# Side-chain edits to a nanobody against FlgA

The target was the flagellar biosynthesis protein FlgA from Micromonospora, possibly a single domain of it.

Target sequence: MTGPAADAGQEDAPGAERDAVPPLPAGTVGVPVRLAEPAALAVLRPGLRVDLLVAPAGGRPGETSLLAGRALVLDVVGAGATDGSGAVYLALRPDQAQRVVGQPDGSRFAVVVRE

Starting nanobody, numbered sequentially along the chain: QVQLVESGGGLVQAGGSLRLSCAASGNISSKYVVGWYRQTPGSQRELVATILVNSDGNAGNTNYVDSVKGRFTISGDNAKNTVYLQMSSLKPEDTAVYYCNLLQVNRAKFEPYLYWGQGTQVTVSS

This is the structural model for those sequences.
Amino acid sequence: MTGPAADAGQEDAPGAERDAVPPLPAGTVGVPVRLAEPAALAVLRPGLRVDLLVAPAGGRPGETSLLAGRALVLDVVGAGATDGSGAVYLALRPDQAQRVVGQPDGSRFAVVVRE
Amino acid sequence: QVQLVESGGGLVQAGGSLRLSCAASGNISSKYVVGWYRQTPGSQRELVATILVNSDGNAGNTNYVDSVKGRFTISGDNAKNTVYLQMSSLKPEDTAVYYCNLLQVNRAKFEPYLYWGQGTQVTVSS
């Protein structure tokens, strides 16, 4: 079943739960976030710390705010997808998770790698 | 699907107390986040308090905005799928419509499940 997918990467196991997803830190939840620039997923790996930024829908150009600082990357899903379906899973505190999900539809998210 | 029903709002004198409830029903996951928000006319809805609830009955990490710390307490009753906001030392500035939401996160999907209640009015008279 897994035969010829060498070019798709060794980590692209289909169908199963992601057993390799790092443990969630206490008091956090994993939240998938789609990035405004999907190409940014290519530089993300589990274990990195990122700042999560948002430009709210209907906001002024260049207007961004910090939603979560130094959030742990739990997993990256679909980093090579050309249809923009990929997402980064971040460990967020409940208040941070609420700020993400409370954004207006069409808001644009970005991450900045912090070491 | 999940439905949320808020209750416990009303009119209260400054310095008084109210307990809001956010009762959830339907297909609720083992781990979820509840947020309480409030909104006054002409303003954006503001987050007030959050709680992480685990299915093992342990209500976990809580967080409050500074304006309510020490006066409001968020708690959960996992047996009833209900989250409470105990509001004490109420001030006229706390007057607002209060909403709860519930966020379920499934690691197998990249879209969160988010549900909102209808809101309950809290009015604090001076």

All structures and binding effects here are model predictions, so experiments might show something different.

## 1. K31→R/N106→R/F110→H

The binder's K31, in CDR1, hydrogen-bonded to the backbone of target T28. In CDR3, N106 grazed target Y89, and F110 brushed target P32, R34, S85, A87 and Y89.

Together, the edits amounted to a large loss for predicted binding. No reliable complex emerged, so new contacts could not be assigned. Added positive charge near target R34 may have been unfavorable.

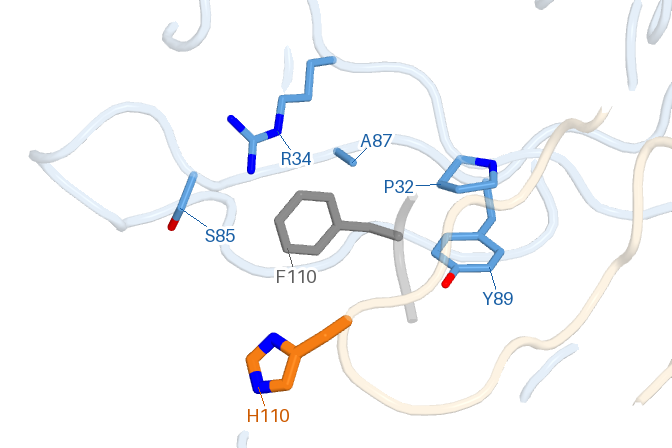
F110→H overlaid on the earlier pose near target P32, R34 and Y89, with the old side chain gray, the new one orange and target residues blue. Dashes in these pictures mark polar contacts in a single prediction; the text counts only contacts that most of the models share.

## 2. K31→R/F110→P/L114→Y

This variant altered the binder's K31, beside target T28, and its lightly engaged F110, along with L114, a CDR3 residue resting against target V101.

Relative to the starting design, predicted affinity fell sharply, and the binding mode became uncertain. Proline may have constrained CDR3, or tyrosine crowded target V101. K31→R had appeared in both variants, but never alone.

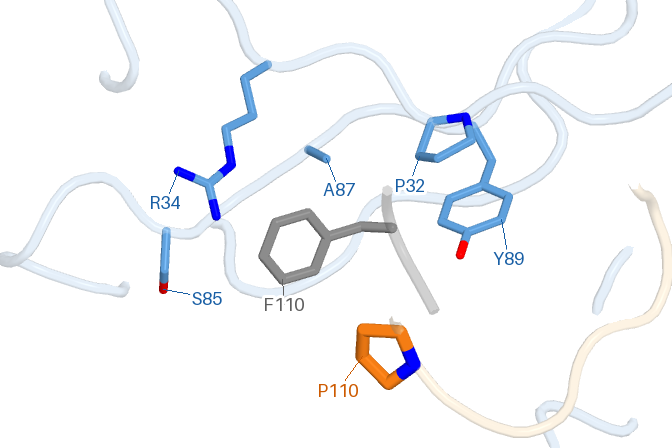
F110→P overlaid on the earlier pose near target P32, R34 and Y89.

## 3. L103→Y/K109→G

In the binder's CDR3, L103 lay against A97 and V101 of the target helix, and K109 made a backbone hydrogen bond to target Y89.

With these edits, the target was predicted to be held far more weakly, in no dependable orientation. Tyrosine may have been too large for that small nonpolar patch. Glycine can still make backbone bonds, but might have loosened the loop.

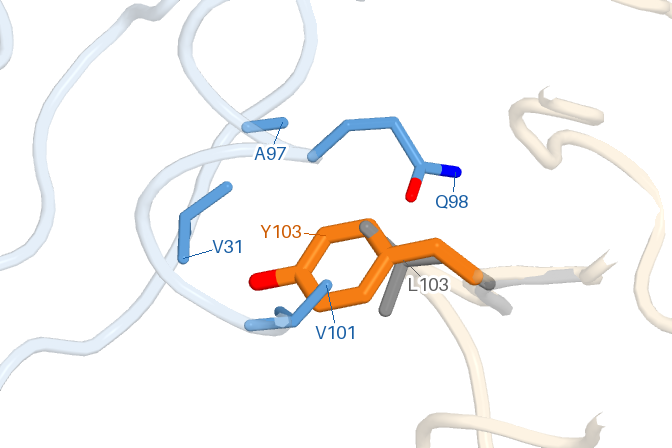
L103→Y overlaid on the earlier pose beside target A97, Q98 and V101.

## 4. T50→N/R107→Y/E111→R

The binder's T50, in CDR2, sat against target D95 and Q98. In CDR3, R107 touched target V21 and hydrogen-bonded through its backbone to target Y89, while E111 skimmed target P32 and R34.

The variant lost much of its predicted affinity and could not be placed with confidence. Reversing the charge at 111 could have repelled target R34, though the three effects were not separable.

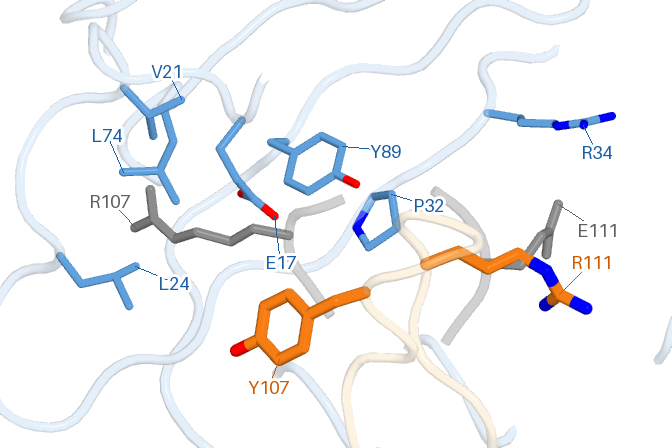
R107→Y and E111→R overlaid on the earlier pose near target V21, R34 and Y89.

## 5. K31→L/V105→T/L114→N

The binder's K31 bonded to the backbone of target T28, V105 in CDR3 lay over target G30, and L114 met target V101.

As modelled, the combination was a major setback for binding and left the complex poorly defined. Leucine could not have supplied a side-chain hydrogen bond at 31, but that was only one possible cause.

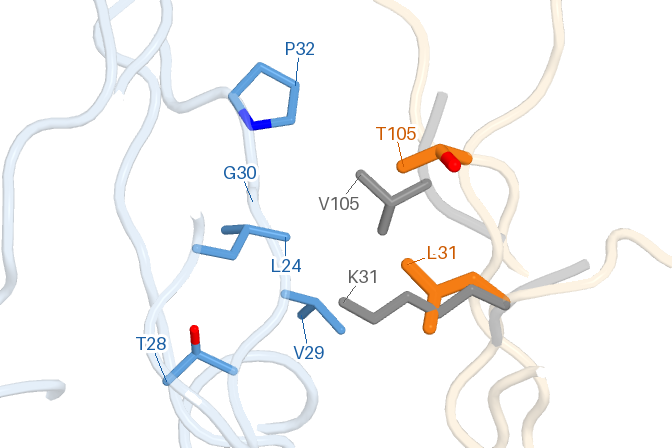
V105→T and K31→L overlaid on the earlier pose near target T28, V29 and G30.

## 6. K31→E/V33→F/R107→V

The binder's V33, in CDR1, nestled among target V29, P94 and Q98. K31 contacted target T28, and R107 reached target V21 and Y89.

Against the starting design, these edits greatly lowered computed affinity, and no trustworthy pose remained. A phenyl ring plausibly overfilled the space occupied by valine, although either accompanying edit could have contributed.

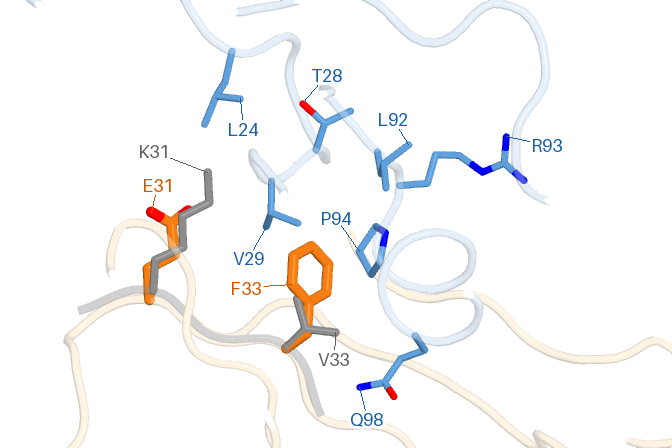
V33→F and K31→E overlaid on the earlier pose near target T28, V29, P94 and Q98.

## 7. T50→R/L52→Y

Both edits fell in the binder's CDR2, where T50 touched target D95 and Q98, and L52 touched target G27 and P94.

Adopting them was predicted to weaken the hold on the target severely, and the docking became unreliable. Arginine might have paired with target D95, but two larger side chains probably left too little room for the helix.

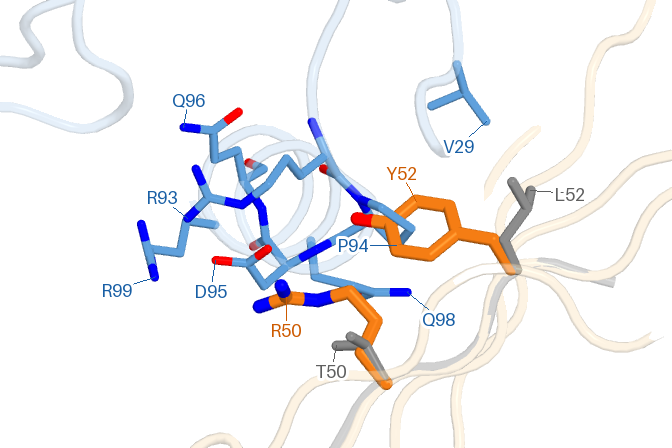
T50→R and L52→Y overlaid on the earlier pose beside target P94, D95 and Q98.

## 8. L103→G/A108→K/E111→F

Within the binder's CDR3, L103 covered target A97 and V101. A108 had only glancing contact with target Y89, as did E111 with target P32 and R34.

This variant was expected to lose a great deal of affinity, and its placement was unresolved. Glycine would have stripped away nonpolar contact with the helix, while phenylalanine removed a negative charge near target R34. Either could have mattered.

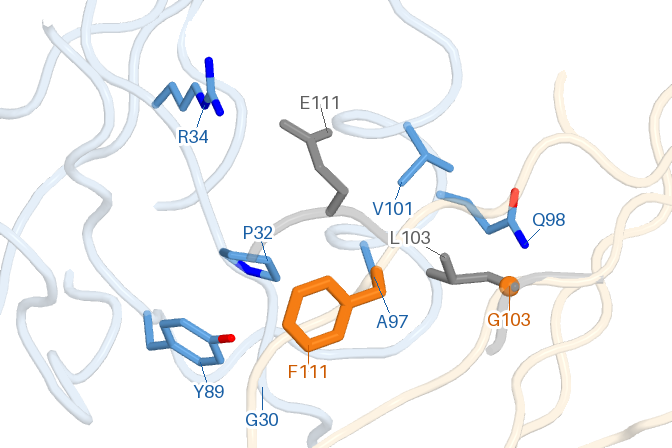
E111→F and L103→G overlaid on the earlier pose near target R34, A97 and V101.

## 9. V33→R/L114→D

These edits put charges at two nonpolar binder positions: V33, next to target V29, P94 and Q98, and L114, next to target V101.

The pair proved a heavy loss for predicted binding, with no convincing complex. Burying a charge without a partner is costly, and arginine at 33 would probably also have been cramped.

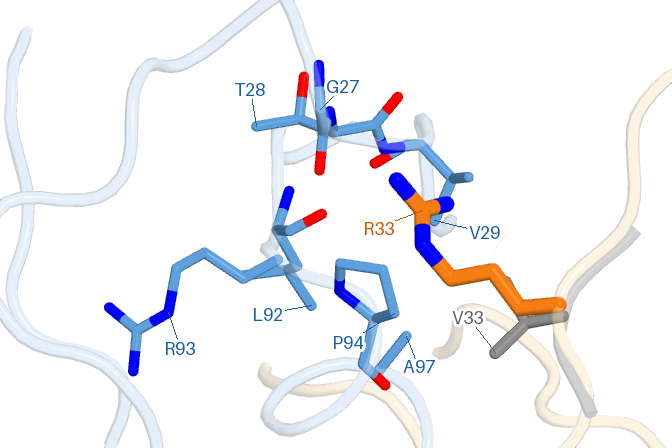
V33→R overlaid on the earlier pose near target V29, P94 and A97.

## 10. L52→P/F110→L/L114→G

The binder's L52 leaned on target G27 and P94, F110 loosely bordered the surface around target P32 and Y89, and L114 touched target V101.

With the starting design still the baseline, modelled affinity dropped steeply and the pose was indeterminate. Proline may have distorted CDR2, and glycine left no side chain to meet target V101.

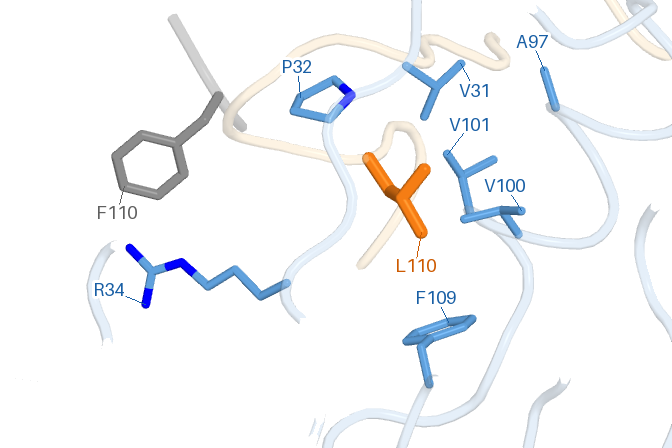
F110→L overlaid on the earlier pose near target V31, P32 and R34.

## 11. V105→T/R107→Y

In the binder's CDR3, V105 rested on target G30, while R107 contacted target V21 and made its backbone bond to target Y89.

With this pair, the target was predicted to be held more tightly, and both edits were carried forward. Binder T105 still met target G30, and Y107 lay against target V21, D75 and Y89, although binder L103 lost contact with target A97.

The aromatic ring probably gave broader contact with the target's strands, but neither edit was tested alone. Each had appeared before, in variants 4 and 5, suggesting that their companions there caused the losses.

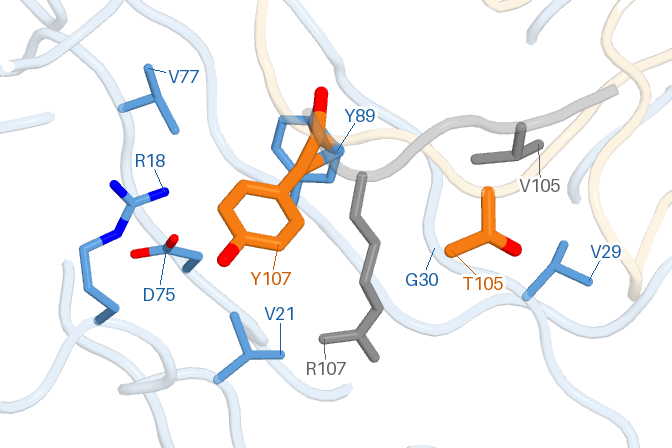
R107→Y and V105→T near target V21, G30, D75 and Y89.

## 12. F110→R

In the best design so far, the binder's F110 had no persistent contact with the target.

The variant kept about the same predicted affinity, and the edit was not retained. Arginine found no lasting partner either, and binder T50 lost contact with target Q98. Position 110 apparently contributed little in this setting.

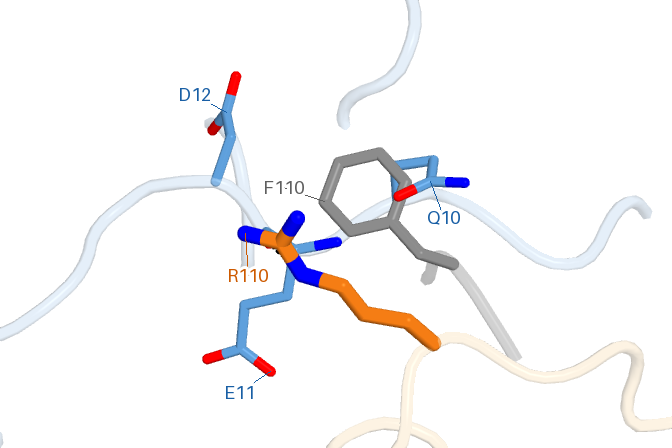
F110→R, with the old binder overlaid on the new pose, near target Q10, E11 and D12.

## 13. G35→L/L52→I/Y113→I

The binder's G35, in CDR1, lay just within reach of target Q98, and L52 touched target G27 and P94. Y113, in CDR3, had no consistent target partner.

In the prediction, these edits were a large loss for binding and gave no credible pose. Leucine at 35 may have intruded on the space for target Q98, though the branching of isoleucine at 52 could also have disturbed the fit.

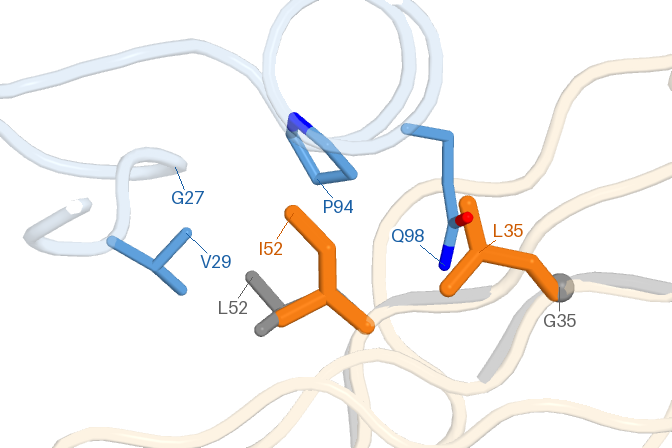
L52→I and G35→L overlaid on the earlier pose near target G27, P94 and Q98.

## 14. L114→N

This single edit replaced the binder leucine beside target V101 with a polar residue of similar size.

Compared with the best design so far, it raised predicted affinity and was kept. N114 still touched target V101. Binder L47, N101 and L103 gained contacts with target R99, Q98 and A97, respectively, while binder Y107 lost target V21.

Asparagine may have let the helix settle closer, though the local contact alone did not explain the gain. Its presence in variant 5 now made K31→L the likeliest cause of that loss, although the backgrounds differed.

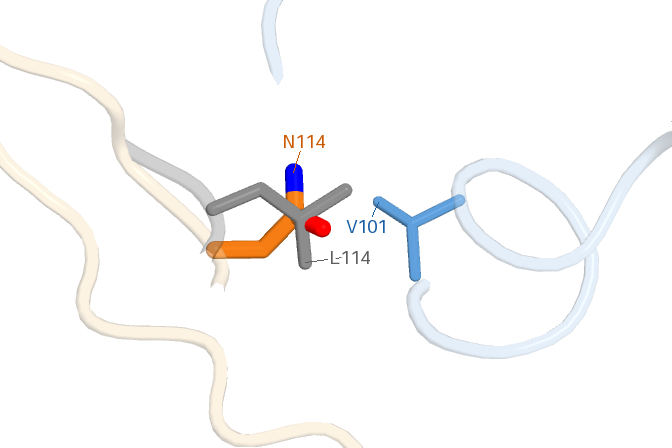
L114→N beside target V101.

## 15. N106→D/A108→M/Y113→E

In the best design so far, the binder's N106 grazed target Y89, and A108 had no lasting contact. Y113 by now lay against target V31, P32 and V101.

With these CDR3 edits, the computed hold on the target tightened, and all three were kept. Binder D106 made a backbone hydrogen bond to target Y89, while M108 and E113 had no steady partners. Binder E111 gained a salt bridge with target R34, and V33 a backbone hydrogen bond with target Q98.

Binder P112 occupied the patch that Y113 had touched, suggesting a shift in the loop. No single edit could be credited.

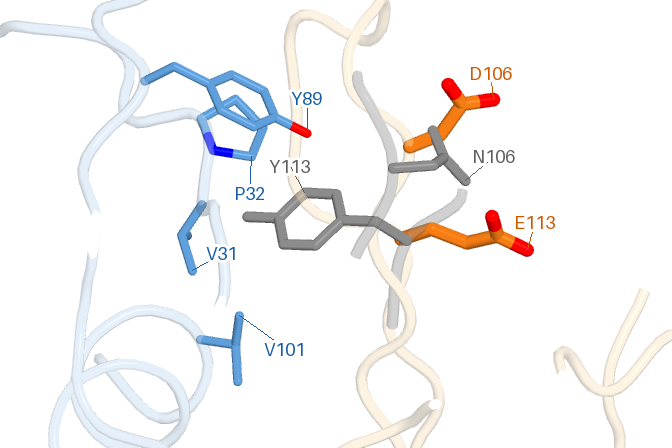
Y113→E and N106→D near target V31, P32, Y89 and V101.

## The resulting design

The best design overall carried V105→T/N106→D/R107→Y/A108→M/Y113→E/L114→N, all in CDR3. It was predicted to bind far better than the starting nanobody, with a confidently modelled interface.

Final sequence: QVQLVESGGGLVQAGGSLRLSCAASGNISSKYVVGWYRQTPGSQRELVATILVNSDGNAGNTNYVDSVKGRFTISGDNAKNTVYLQMSSLKPEDTAVYYCNLLQTDYMKFEPENYWGQGTQVTVSS

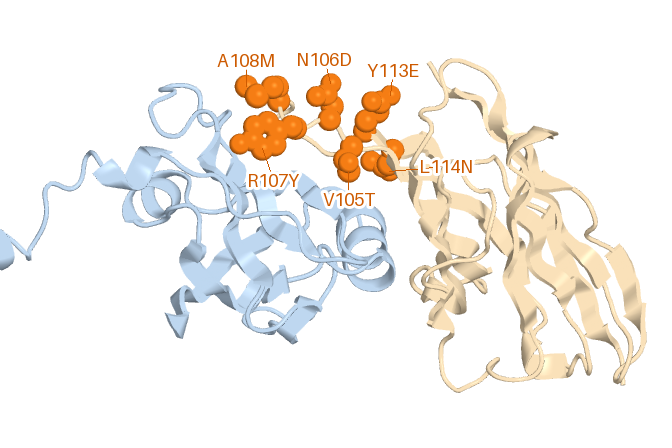
The whole final complex, with the target pale blue, the binder pale orange and side chains that differ from the start as orange spheres.

## What the predictions favor against FlgA

The predictions favored a close fit around the target helix. Target Q98 was central, hydrogen-bonding with binder V33, Y37 and N101. Compact or aliphatic side chains suited its surroundings: binder V33, T50 and L52 against target P94, L47 against target Q98 and R99, and L103 against target A97 and V101. At binder position 114, asparagine was preferred to leucine.

Along the target's strands and adjoining loops, the favored CDR3 offered tyrosine at 107 against target D75 and Y89, backbone bonds from 106 and 107 to target Y89, and glutamate at 111 opposite target R34. Binder P112 covered the nonpolar patch of target V31, P32 and V101.

The predictions argued for caution with added bulk at binder positions 33, 35, 50, 52 and 103, with replacing K31 or L52, and with removing the acid at 111. These warnings rested on combined edits, and K31 was not among the final design's main contacts. Edits that fared badly in one combination sometimes belonged to a favored design in another.